Researcher: The target is a DinB superfamily protein from Niabella, with this sequence: MKRTELIAQHLIEVHEGNNWTSVAIADTISDIGWSEAFAPVPFSPNTIALLLGHIAYWNRIVAERGRGITPVIAGHNGFEVPEAGTGSWEKLKEVLFRSARELAEVIRQFDEAKLEMPVLPEHSSAYKNFQGQVEHAHYHLGQIVMIKKYLRSAG

The starting design is an 89-residue minibinder: SMEDLYKELKKIAADPSYTAIEVAQKAIQIALDNFKDDELAKDEDFLKAFNKLARAFGNVMKKPDDKKKQRELRQAAVEVVEALVKIRQ

Where do the two meet?

Modeller: The site combines the target's helical residues W34, S35, E36 and F38, the loop from A39 to P45, a patch around E83, A84 and T86, and the chain's end from Y150 to G155. The binder faces it with helices 2, 3 and 4. All structures and binding outcomes here are computed, not measured. Each mutant is compared with the reference, meaning the best design so far.

Researcher: M61, in binder helix 4, rests against the target's P42 and S44. What does M61V do?

Modeller: It is expected to reduce affinity, so the starting design remains the reference. Valine makes no lasting contact with the target. Its short, branched side chain probably cannot span the distance to the loop as methionine does.

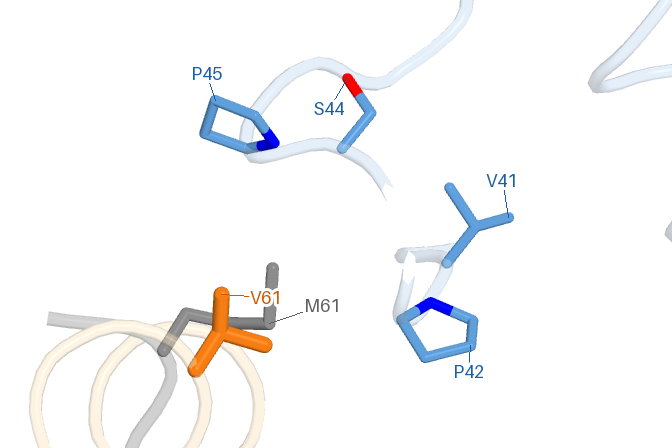
M61V near target V41, P42, S44 and P45, with the old side chain in gray, the new one in orange and target residues in blue. Throughout, dashed lines are the polar contacts of just the one model drawn; the description keeps to bonds found in a majority of the models.

Researcher: D37, in binder helix 3, touches target G33 and W34 and hydrogen-bonds to S35 and the W34 backbone. How does D37L fare?

Modeller: That swap is predicted to be very damaging, and no reliable bound arrangement emerges. Target W34 and S35 begin a helix, where exposed backbone NH groups typically welcome a carboxylate. Leucine is similar in size to aspartate, but its side chain accepts no hydrogen bonds, which may explain the loss.

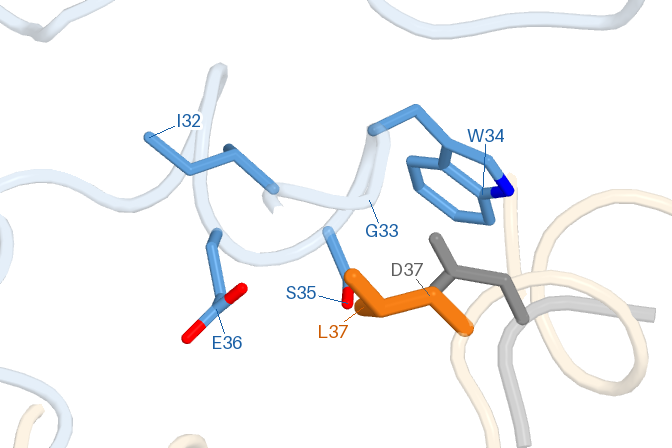
D37L overlaid on the reference pose, beside target G33, W34, S35 and E36.

Researcher: And D37F, putting a ring at that same contact with target G33, W34 and S35?

Modeller: It is a far poorer predicted binder, with no dependable placement on the target. Whatever a ring might gain beside the target's tryptophan apparently cannot replace the hydrogen bonds. The binder keeps D37.

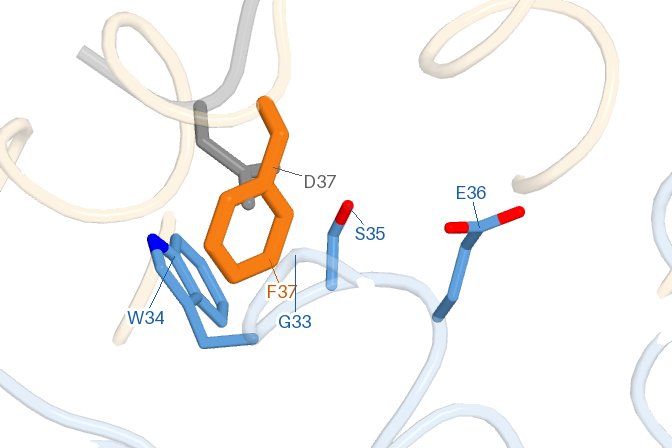
D37F overlaid on the reference pose, with target G33 through E36.

Researcher: Q29, in binder helix 2, lies against target A154 and G155. What happens with Q29R?

Modeller: Q29R is predicted to boost binding, and this mutant becomes the reference. Arginine hydrogen-bonds to the backbone of target L151 and S153. A target helix ends here, and its free carbonyls plausibly suit a long, positively charged donor. The gain comes even though binder A41 loses a backbone hydrogen bond to target T86, and binder L47 loses contact with target G85.

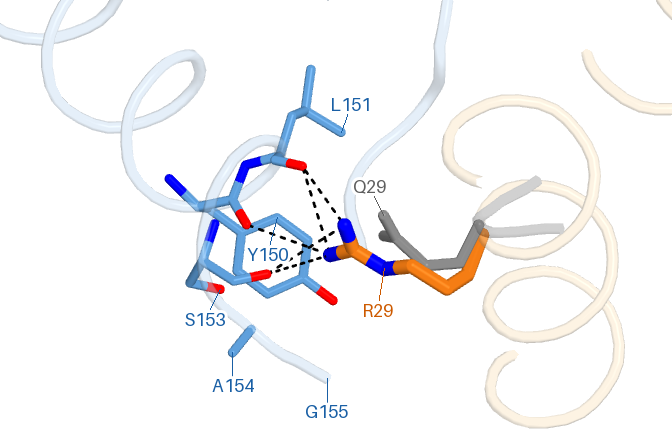
Q29R beside target Y150, L151, S153, A154 and G155.

Researcher: F50, in binder helix 4, sits among target W34, F38 and A84. What about F50L?

Modeller: It is computed to be strongly unfavorable, leaving the binder's position uncertain, so F50 stays. Leucine is still hydrophobic, which suggests that bridging these target residues takes the breadth or flat shape of a ring.

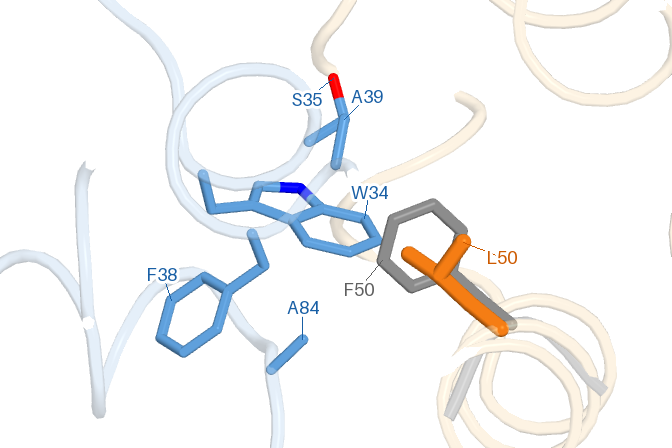
F50L overlaid on the reference pose, among target W34, F38, A39 and A84.

Researcher: F46, one turn away on that binder helix, contacts target W34. How does F46V compare?

Modeller: This mutant is a poorer predicted binder and is set aside. Valine has no stable target contact, although binder F50 picks up target A39. The smaller side chain likely leaves part of the tryptophan uncovered.

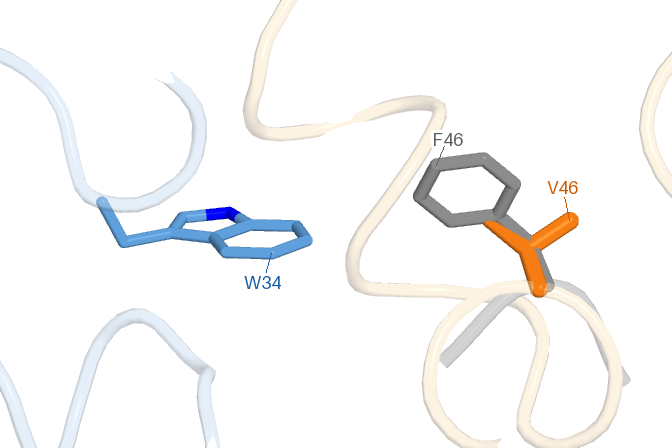
F46V next to target W34.

Researcher: A54, also in binder helix 4, only grazes target P40. What is the prediction for A54I?

Modeller: The swap is expected to enhance affinity, and it joins Q29R in the reference. Isoleucine settles against target F38, while binder F50 gives up its own contact with that ring. The added hydrophobic bulk probably fills space that alanine leaves open.

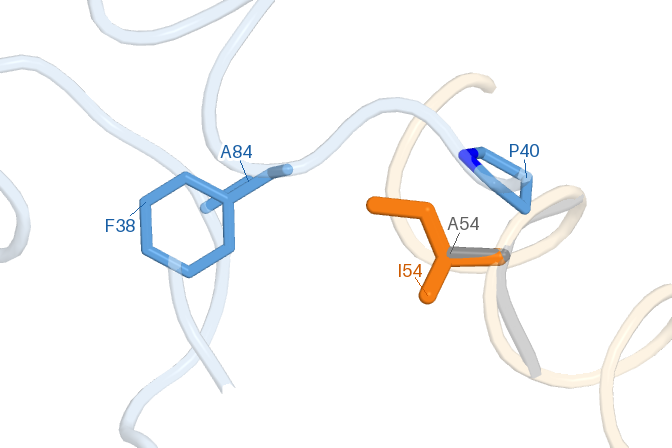
A54I with target F38, P40 and A84.

Researcher: N51, in binder helix 4, touches target E83 and A84 and hydrogen-bonds to the A84 backbone. What follows from N51D?

Modeller: Binding is predicted to diminish sharply, so N51 is retained. Aspartate merely brushes target E83. The salt bridge from binder R55 to E83 also disappears, as does a contact between binder I21 and target P42. The likely cause is that a hydrogen-bond donor gives way to a negative charge right beside a glutamate.

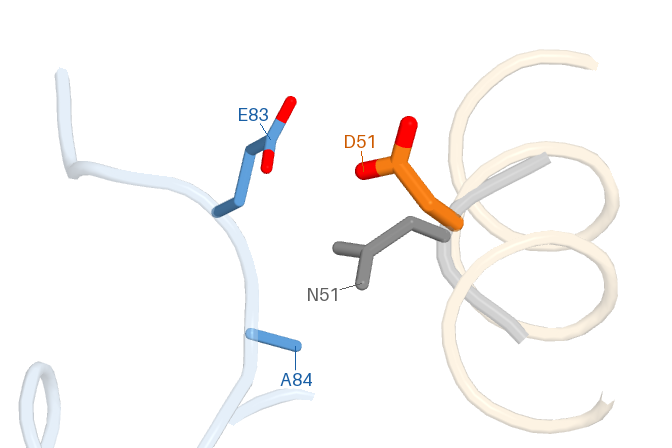
N51D beside target E83 and A84.

Researcher: Binder D37 still meets target G33, W34 and S35, and its own backbone now bonds to W34 too. What does D37Y give?

Modeller: A large reduction in affinity is expected, and the complex has no well-defined arrangement. Tyrosine can form hydrogen bonds, but its neutral hydroxyl sits beyond a bulky ring, presumably too far out to stand in for the carboxylate. The reference is unchanged.

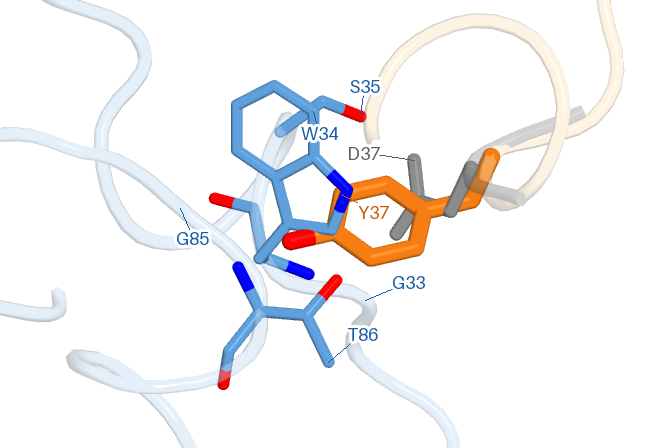
D37Y overlaid on the reference pose, near target G33, W34, S35 and T86.

Researcher: Binder I54 leans on target F38. How about I54M?

Modeller: That is computed to be highly unfavorable, and isoleucine stays. Yet methionine still touches target F38, and binder F50 regains its contact there, so the contacts do not explain the result. One possibility is that a flexible methionine costs more to hold in place than a compact isoleucine.

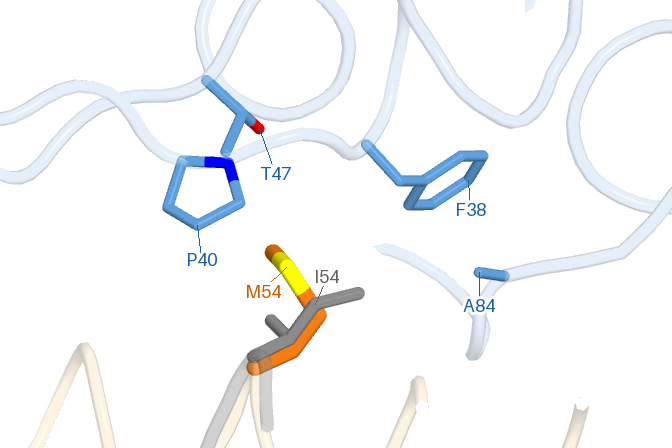
I54M among target F38, P40, T47 and A84.

Researcher: What of D37M, replacing the binder aspartate that bonds to target W34 and S35?

Modeller: D37M is predicted to diminish binding greatly and is not kept. It yields no trustworthy docking geometry. Branched, aromatic and flexible replacements all behave alike here, pointing to a need for a short polar or charged group at the start of the target helix.

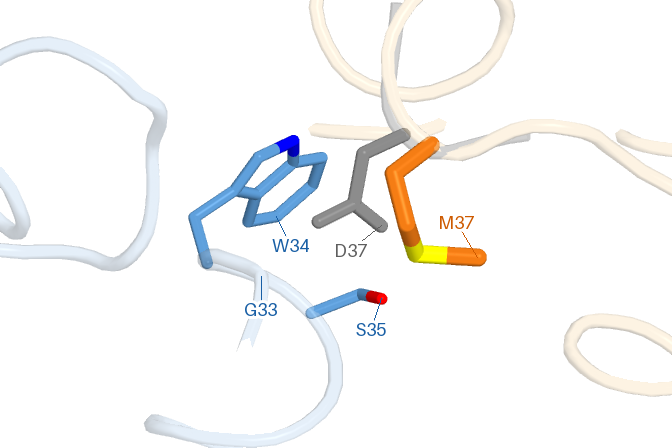
D37M overlaid on the reference pose, with target G33, W34 and S35.

Researcher: L32, in binder helix 2, lies across target S35 and E36. What is the effect of L32A?

Modeller: The mutant is a much poorer predicted binder, so leucine remains. Alanine holds no persistent contact with the target. Even polar residues offer carbon atoms to pack against, and leucine may also shelter the neighboring hydrogen bonds of binder D37 from water.

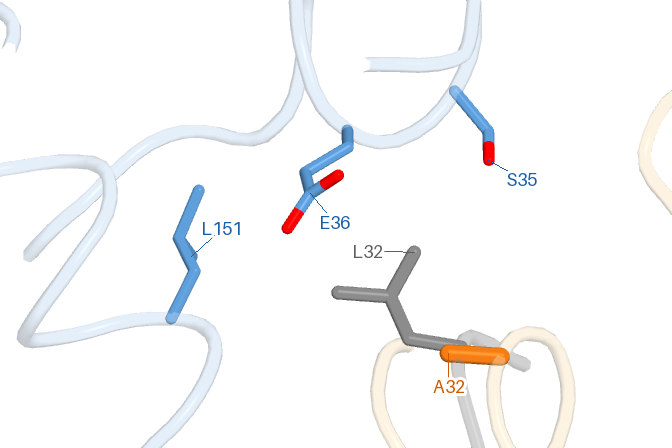
L32A near target S35, E36 and L151.

Researcher: A41, in binder helix 3, touches target W34. Where does A41M come out?

Modeller: It is predicted to be tolerated, with essentially no change, and the reference keeps alanine. Methionine touches target W34 and T86, and its backbone hydrogen-bonds to T86. Binder F50 regains target F38, while binder D37 gains a bond to the target's S35 backbone and loses the one from its own backbone to W34. These shifts may offset each other, so added contacts need not mean better predicted binding.

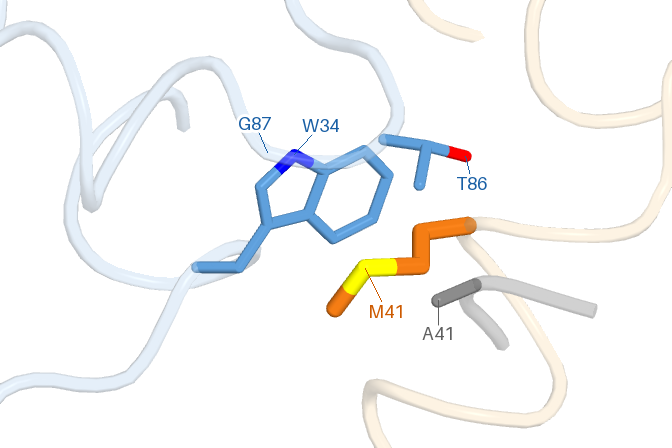
A41M beside target W34, T86 and G87.

Researcher: L53, in binder helix 4, rests on target P40. And L53M?

Modeller: Affinity is expected to stay about level, and the swap is not carried forward. Methionine has no consistent target contact. That leucine contact seems dispensable, perhaps because binder I28 and F57 also cover the proline.

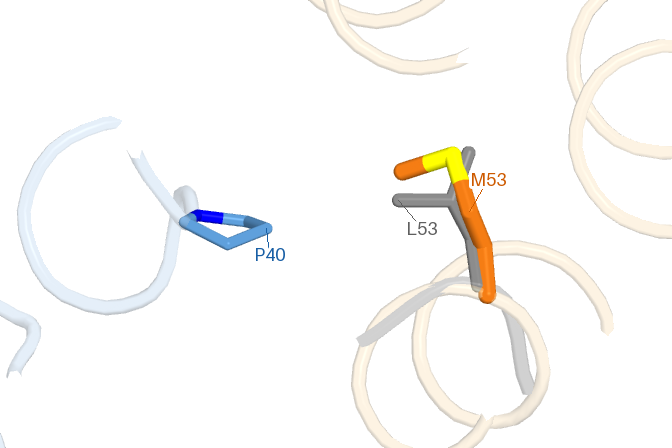
L53M next to target P40.

Researcher: In the current reference, binder R29 hydrogen-bonds to the backbone of target Y150 and L151. What does R29W do?

Modeller: It is computed to be unfavorable, so arginine stays. Tryptophan lies against target Y150 and A154 without those bonds, and binder F50 adds a contact with target S35. As with glutamine, packing alone seems to serve this helix end less well than a charged hydrogen-bond donor.

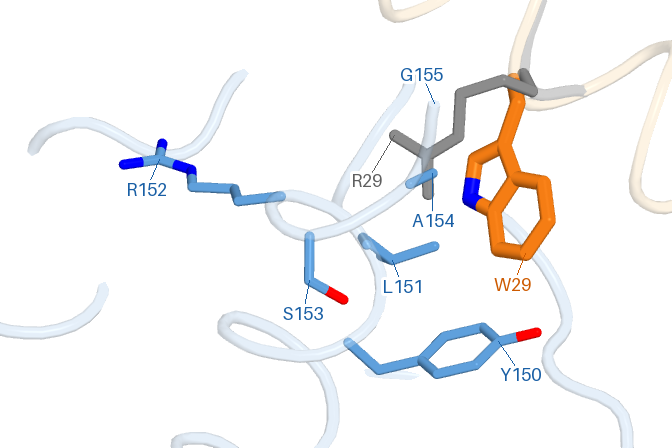
R29W with target Y150 through G155.

Researcher: R55, in binder helix 4, forms a salt bridge with target E83. How does R55Q fare?

Modeller: The swap is computed to be roughly neutral, and the reference stands. Glutamine loses the bridge and finds no steady partner on the target. Ion pairs exposed to water often contribute little net energy, which may be the case here.

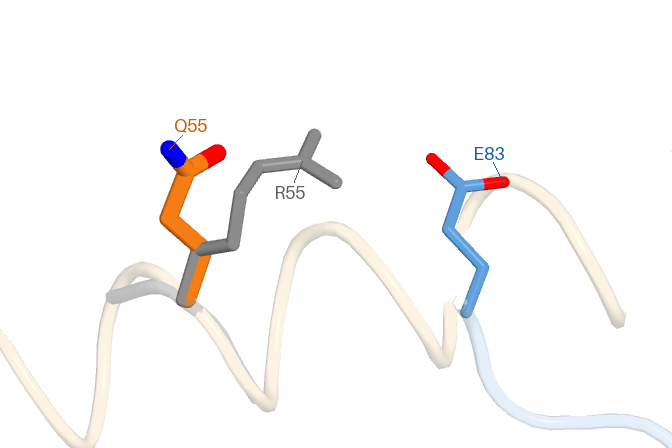
R55Q beside target E83.

Researcher: Which design is best overall?

Modeller: Q29R/A54I, a far better predicted binder than the starting design, with a confidently modelled interface. Its sequence is: SMEDLYKELKKIAADPSYTAIEVAQKAIRIALDNFKDDELAKDEDFLKAFNKLIRAFGNVMKKPDDKKKQRELRQAAVEVVEALVKIRQ

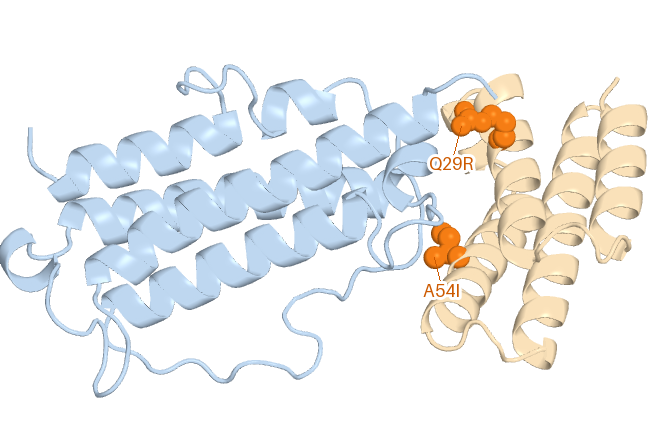
The whole Q29R/A54I complex, with the target in pale blue, the binder in pale orange and the changed side chains as orange spheres.

Researcher: What does this target want from a binder?

Modeller: The predictions favor polar side chains matched to the target's backbone. That means binder D37 at the helix start around target W34 and S35, binder R29 at the helix end around target Y150 and L151, and a neutral binder N51 at target A84.

Around these, they favor hydrophobic side chains of suitable reach and shape: binder rings F46 and F50 against target W34, binder I54 on target F38, binder L32 across target S35 and E36, and binder M61 reaching the target loop at S44. Binder positions 41, 53 and 55 each tolerate the one swap tried. Other contacts, including those of binder Q25, I28 and F57, remain untested.

The predictions argue against hydrophobic or aromatic replacements at binder position 37, a negative charge at 51, methionine at 54, tryptophan at 29, and smaller side chains at 32, 46, 50 or 61.